# Minibinder variants against a bacterial four helix bundle protein

The target is a four helix bundle protein from bacteria.

Target sequence: MAIISFRDLRVWQMAMDLMEDVYRLTRSFPRQEIYGLTSQMRRAAVSIPSNIAEGHTREHRKEFLFHISTAQASLAELQTHLEIALRLNYCSFDKTNPILDRSVSLSKQLYALRNALVRRGTAH

Starting binder sequence: MSYDSQDPEEIQRRKDALQARTEAVLDRMPEDDEDADNLEIFLAALPAGNFLPDSEAAFEQAYERLERIEERLA

Here is the predicted structure of the unmutated complex.
Amino acid sequence: MAIISFRDLRVWQMAMDLMEDVYRLTRSFPRQEIYGLTSQMRRAAVSIPSNIAEGHTREHRKEFLFHISTAQASLAELQTHLEIALRLNYCSFDKTNPILDRSVSLSKQLYALRNALVRRGTAH
Amino acid sequence: MSYDSQDPEEIQRRKDALQARTEAVLDRMPEDDEDADNLEIFLAALPAGNFLPDSEAAFEQAYERLERIEERLA
């Protein structure tokens, strides 16, 4: 049995907040993006906390490492989507920059957690 | 108001104590113990600042789980 819940992980809490930000931001995107950029961004945003929770729940360090790496990839995809949306003028810098800042903070925390998991063993 | 905003030094002392106890349990374990990965995962999260309990319940759960493991190893 895991010592703590995935809900007590800082990275999971941050990922949930980021997901909420993305859903709120994309409400104002053009309707033709419903099945395009909007859908892709929301999928990436949901994937981050989902992988953190799934990896932690498996209760195996190597499985957690794999799912953390998947979350990191989804976060990079989302960061690219946010920059695409800015370049297309779908959202303002003032609304988007705080979201990008939170995404950078999450990236740092995911990296720190991943490195700590590697140090606890010989996982690769 | 979360407990994290009340006294950061007390929260850190409690995390340090929890870390030390978890390390002591892991040191007593056979290498292939069924709980070894659970302790390793927690020890990765705790010092990296990734354990953010919202309440006393999170600390109580952690101690309860460690005590169960300690009893099993006794």

All structures here are computer models, and every effect on binding is predicted from them rather than measured.

## N38K

In the starting design, which is the first template, N38 on helix 2 touches target A2 and hydrogen bonds to target E59 and the M1 backbone. What N38K does, basically, is leave predicted binding as it was. The lysine rests against M1 and E59 without either hydrogen bond, suggesting that those bonds are replaceable. The template keeps N38.

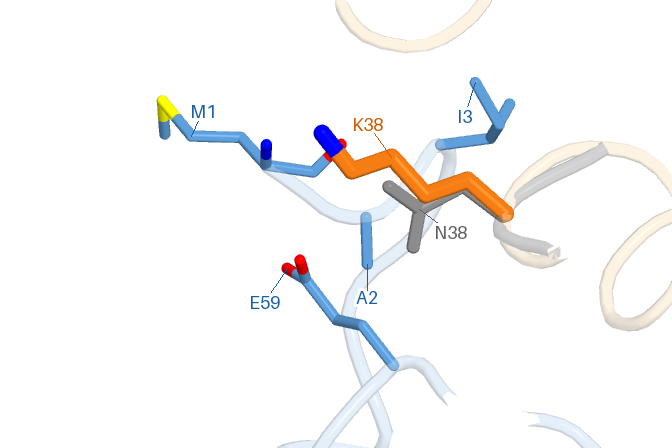
N38K with target M1, A2, I3 and E59, showing the old side chain in gray, the new one in orange and target residues in blue. Throughout, dashed lines are the polar contacts of just the one model drawn; some don't hold up in repeat predictions, and the text doesn't count them.

## A58Y

A58, on binder helix 3, only grazes target D8. The predicted effect of A58Y on binding is strongly unfavorable, and the mutation is dropped. The variant cannot be placed reliably on the target, so there are no new contacts to interpret. One possibility is that the ring needs more room than this site offers.

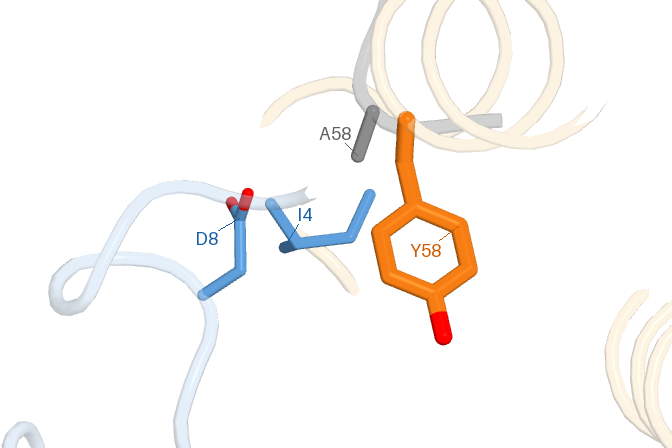
A58Y beside target I4 and D8.

## N38V

N38V removes the binder amide that bonds to target M1 and E59. Little effect on affinity is expected, and the template stays the same. Valine lies against target M1, A2, I3 and E59, so nonpolar contact may make up for the missing hydrogen bonds.

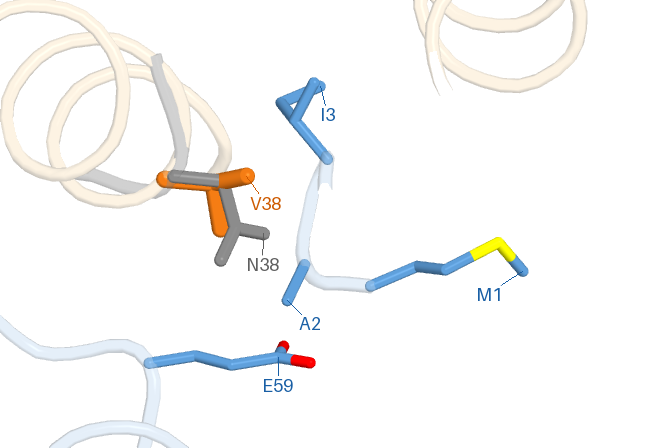
N38V among target M1, A2, I3 and E59.

## P53I

P53 sits in the binder loop between helices 2 and 3, in marginal contact with target D8. Here's what P53I does to this binder: it keeps predicted affinity about the same. Isoleucine reaches target I4, and binder F51 gains contact with target L9, but this extra packing apparently brings little net benefit. Proline stays.

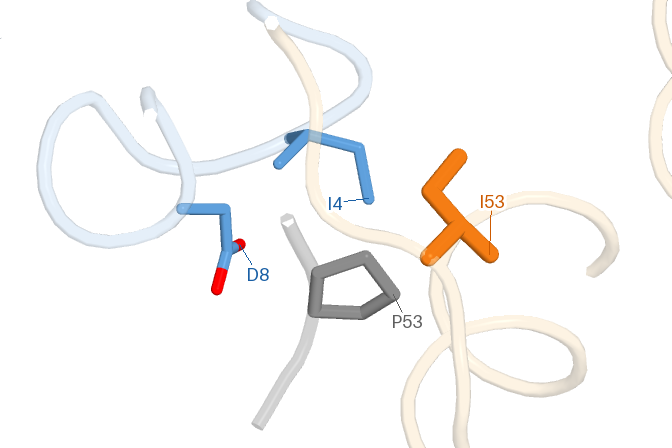
P53I near target I4 and D8.

## D54T

D54, in the same binder loop, makes only faint contact with target D8. What D54T does is boost predicted binding by a large margin. Threonine hydrogen bonds to D8 through both its backbone and its side chain, while binder N38 loses contact with target A2. The likely reason for the gain is that a hydroxyl donor suits the target's carboxylate much better than a second negative charge does. This variant becomes the template.

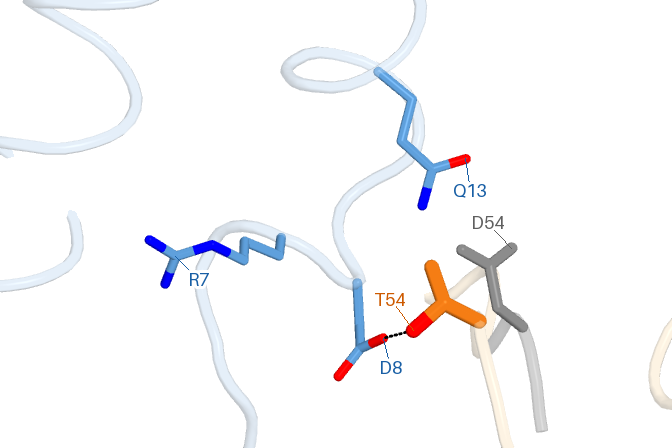
D54T with target R7, D8 and Q13.

## N50Y

Binder loop residue N50 pairs backbone to backbone with target R10, while its side chain touches target V11 and bonds to the backbones of both. For N50Y, the modelled effect on binding is highly unfavorable, so N50 stays.

Tyrosine keeps the backbone pairing but lies against target Q109, A112 and L113, bonding to the A112 backbone. The amide's bonds disappear, along with binder L52's packing against target Q13 and binder T54's backbone bond to target D8. The ring seems to gain its contacts at the cost of the loop's fit.

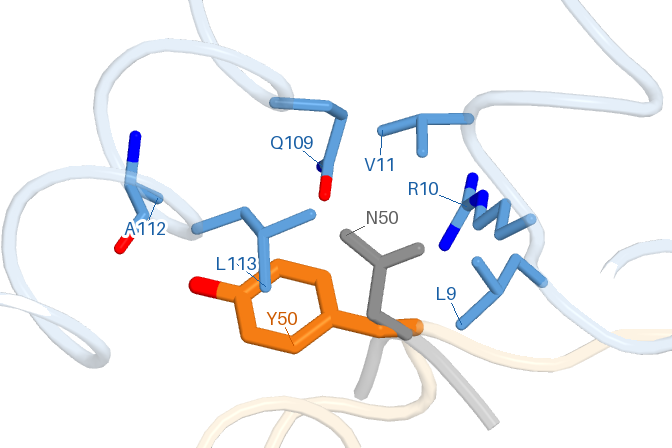
N50Y among target R10, V11, Q109, A112 and L113.

## D37Y+G49W

D37 on binder helix 2 hydrogen bonds to target H60 and the R61 backbone, and the backbone of binder loop residue G49 bonds to target R10. The expected effect of D37Y+G49W on affinity is severely detrimental, and neither mutation is kept. No dependable bound arrangement emerges. Either large ring might obstruct docking, and losing glycine could strain the loop, but the pair does not separate these possibilities.

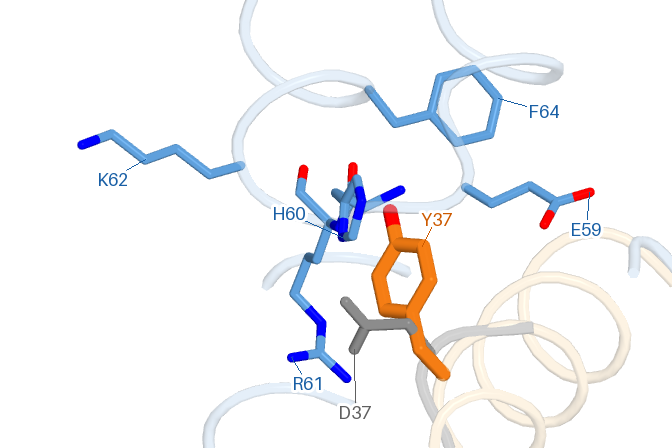
D37Y with target E59, H60, R61, K62 and F64.

## A45L

A45 on binder helix 2 lightly brushes target L9 and L113. Here's what A45L does in the model: it leaves affinity essentially unchanged. Leucine fits against target I4, L9 and L113, so this hydrophobic patch appears to accept a larger side chain without rewarding it. The template keeps alanine.

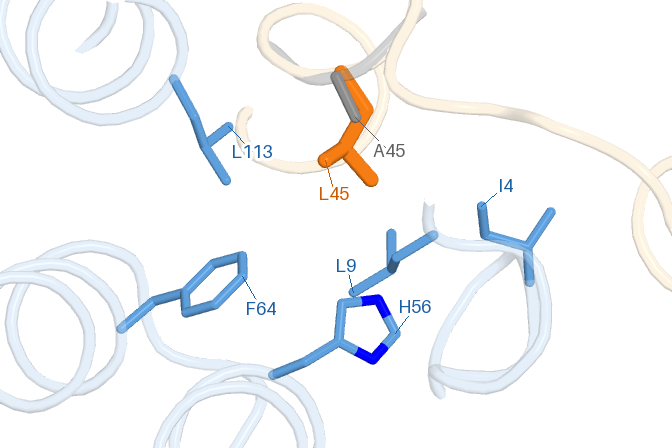
A45L among target I4, L9, H56, F64 and L113.

## L52V

Binder loop residue L52 rests on target R10 and Q13, and its backbone bonds to target D8 and Q13. Basically, L52V leaves computed binding where it was, and it is not adopted. Valine preserves all of these contacts, while binder D37 and Q61 pick up target R61 and I4, respectively. Leucine's extra length appears dispensable.

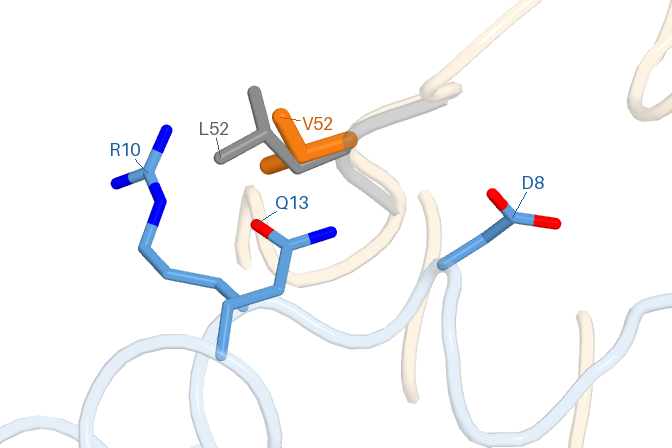
L52V beside target D8, R10 and Q13.

## P53R

P53R replaces the binder loop proline that just reaches target D8. Its predicted effect on binding is very unfavorable, and the template is unchanged. Arginine touches target Q13 and forms a salt bridge with target D17, but binder N50 loses its side-chain bonds to the target R10 and V11 backbones and its packing on V11. Since isoleucine is tolerated here in the starting design, the likelier cause is arginine pulling the loop out of position, rather than the loss of proline.

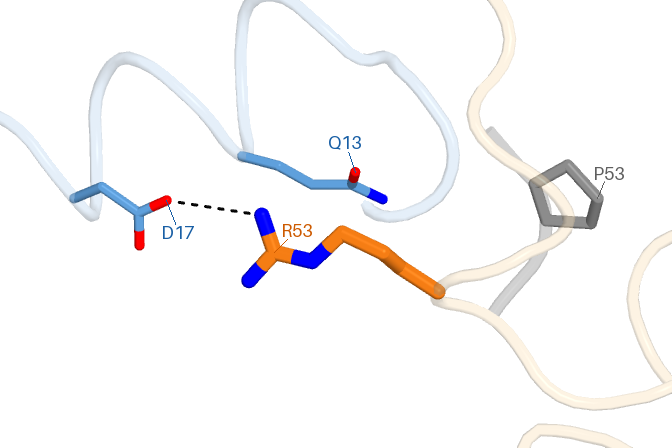
P53R with target Q13 and D17, the old binder superimposed on the new pose.

## N50A+L52D

This variant changes two binder loop residues: N50, which bonds to the backbone of target R10 and V11, and L52, which leans on target R10 and Q13. The effect on affinity is predicted to be sharply detrimental, and the pair is set aside.

Alanine touches target L113 and retains the R10 backbone pairing, but cannot make the amide's bonds. Aspartate keeps only its backbone pairing with target D8, and binder F51 and T54 lose their D8 contacts. Both the missing amide and repulsion between the two aspartates could contribute.

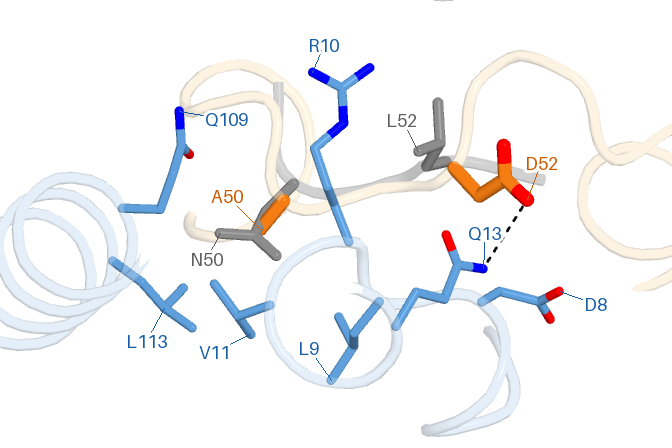
N50A+L52D with target D8, R10, V11, Q13 and L113.

## E40I

E40 on binder helix 2 forms a salt bridge with target R120. Here's what E40I does to the template: it holds predicted affinity roughly level. Isoleucine contacts target R61, R120 and H124, and binder E23 takes up a salt bridge with R120, which may offset the loss. E40 is retained.

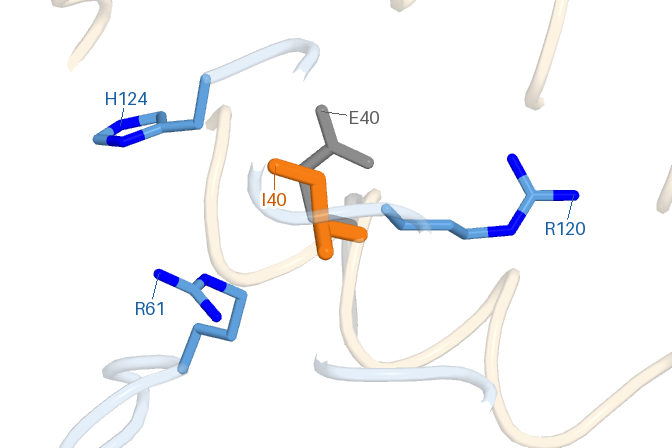
E40I near target R61, R120 and H124.

## A36R+L52N

A36 on binder helix 2 has no consistent target contact, whereas binder L52 lies against target R10 and Q13. What A36R+L52N does is strengthen predicted binding, and both mutations join D54T in the template.

Asparagine keeps leucine's contacts and adds a side-chain hydrogen bond to Q13. Binder D37 and Q61 also gain contacts with target R61 and I4, though they do so with L52V too, without benefit. Binder R36 finds no steady partner, so the new bond is the most visible explanation, but neither mutation is tested alone.

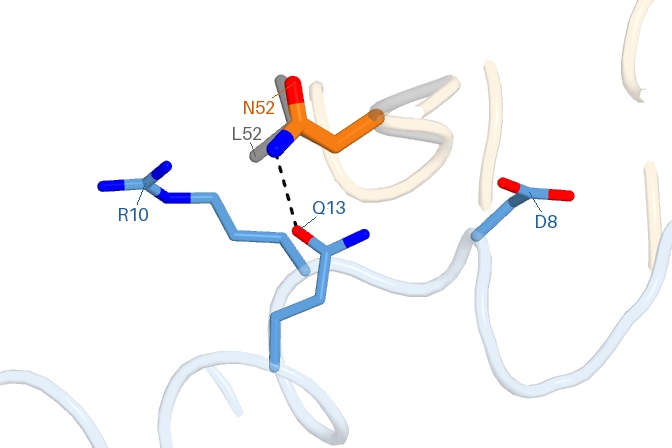
L52N beside target D8, R10 and Q13.

## D37S+A44L

On binder helix 2, D37 touches and bonds to target H60 and R61, and A44 sits against target A116 and L117. The computed effect of D37S+A44L on binding is heavily unfavorable, and neither is carried forward. Serine retains only the bond to the R61 backbone. Leucine adds contact with target R120, while binder Q61 loses target I4. A looser hold on H60, crowding around the leucine, or both could be responsible.

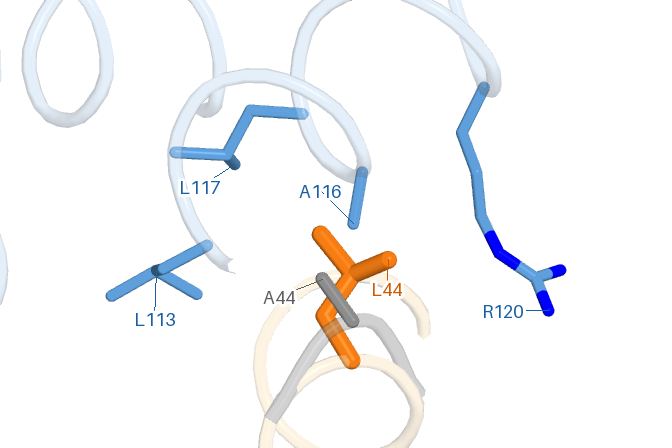
A44L among target L113, A116, L117 and R120.

## N38Q+N52D

Binder N38 hydrogen bonds to target M1 and E59, and binder N52 engages target D8, R10 and Q13. For N38Q+N52D, the expected effect on affinity is strongly detrimental, so both asparagines stay.

Glutamine touches only target A2, and aspartate keeps only its backbone pairing with D8. Binder F51's packing and T54's backbone bond to D8 also vanish. Position 38 tolerates other substitutions, and similar loop contacts are lost in N50A+L52D, so suspicion falls on the negative charge near D8, although no variant isolates it.

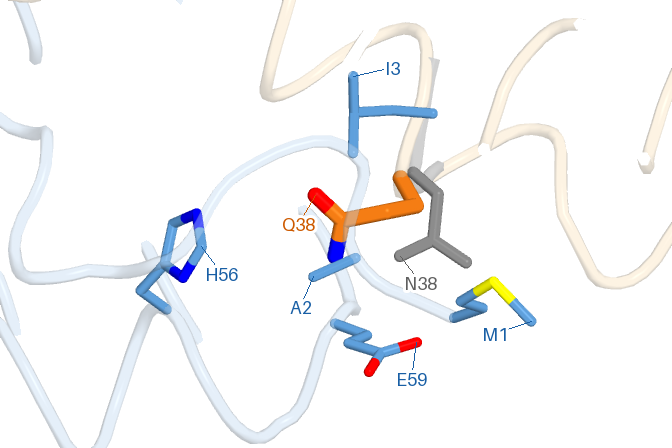
N38Q with target M1, A2, I3, H56 and E59.

## E40V

E40V removes the helix 2 carboxylate that pairs with target R120. Here's what it does to this binder: it leaves modelled affinity much the same. Valine touches target R61 and R120, and binder N50 loses its side-chain bond to the target R10 backbone. As with E40I, binder E23 forms a salt bridge with R120 and may compensate. The template keeps E40.

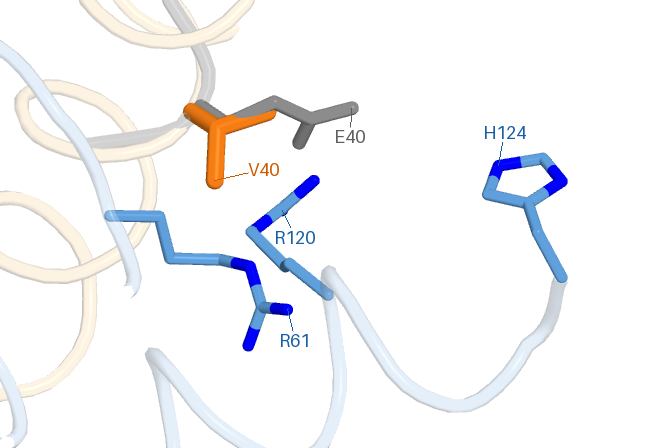
E40V near target R61, R120 and H124.

## P47R

P47, near the end of binder helix 2, has no stable contact with the target. What P47R does, basically, is improve predicted binding, and it enters the template.

Arginine hydrogen bonds to the backbone of target G121. Binder A48 now meets target A112 and L113, and binder N50 bonds to target Q109, while binder L43 and Q61 give up contacts with target R120 and I4. The gain may come from the new arginine bond, or from the helix end settling closer once proline is gone.

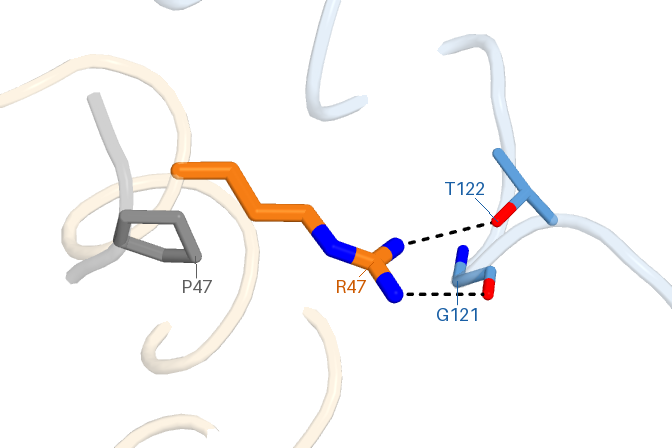
P47R beside target G121 and T122.

## N50M+A58H

The side chain of binder N50 now bonds to target Q109 and the R10 and V11 backbones, while binder A58 skims target I4 and D8. The predicted effect of N50M+A58H on binding is unfavorable, and the template stands.

Methionine keeps the R10 backbone pairing and touches target V11, Q109 and L113, but lacks the amide's bonds. Histidine bonds to D8. Elsewhere, binder A48 loses L113, binder N52 and Q61 lose bonds to target R10 and I3, and binder R47 approaches the like charge of target R119. Loss of the amide fits the other results at position 50, though bulk at position 58 may also matter.

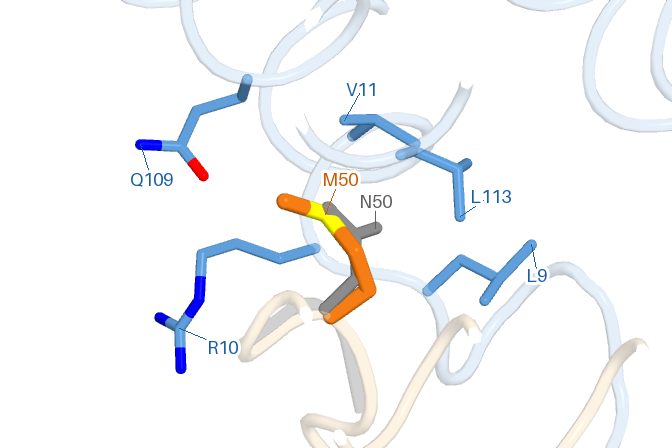
N50M among target L9, R10, V11, Q109 and L113.

## A36R+P47R+L52N+D54T

The best design overall carries these four mutations. Its interface is modelled with confidence, and its predicted binding is far better than that of the starting design.

Final sequence: MSYDSQDPEEIQRRKDALQARTEAVLDRMPEDDEDRDNLEIFLAALRAGNFNPTSEAAFEQAYERLERIEERLA

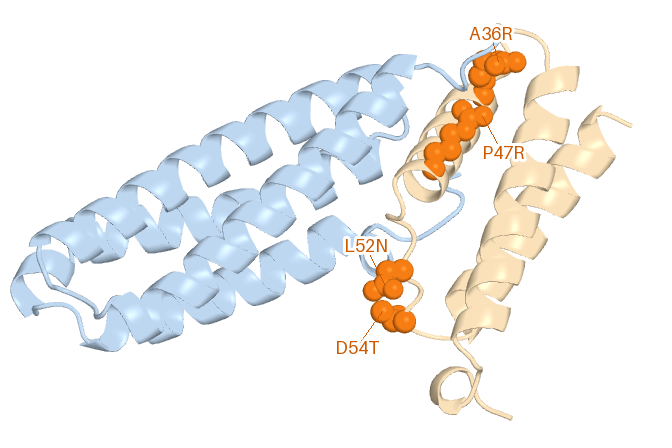
The whole final complex, with the target in pale blue, the binder in pale orange and the A36R, P47R, L52N and D54T side chains as orange spheres.

The predictions favor a binder loop that hydrogen bonds along target D8 to Q13 through compact, neutral, polar side chains. Threonine at binder position 54, facing target D8, has the clearest support. Asparagine is preferred at 50, where it bonds to the target backbone. At 52, leucine and valine are comparable, and asparagine is favored when introduced together with R36.

Binder helix 2 supplies much of the packing. L39 and F42 cover target I3, I41 meets target E59, H60, R61 and F64, and A44 and A48 lie against the target helix spanning A112 to L117. These positions appear to suit nonpolar side chains, though none is varied alone. Arginine is favored over proline at 47, while the single substitutions tried at 38, 40 and 45 make little predicted difference.

The predictions disfavor tyrosine at binder positions 50 and 58 and arginine at 53. Paired mutations also argue, less directly, against aspartate at 52, replacing D37, and adding bulk at 44 or 49. Overall, the models favor preserving the loop's hydrogen bonds and keeping negative charge away from target D8 over adding contacts with larger side chains.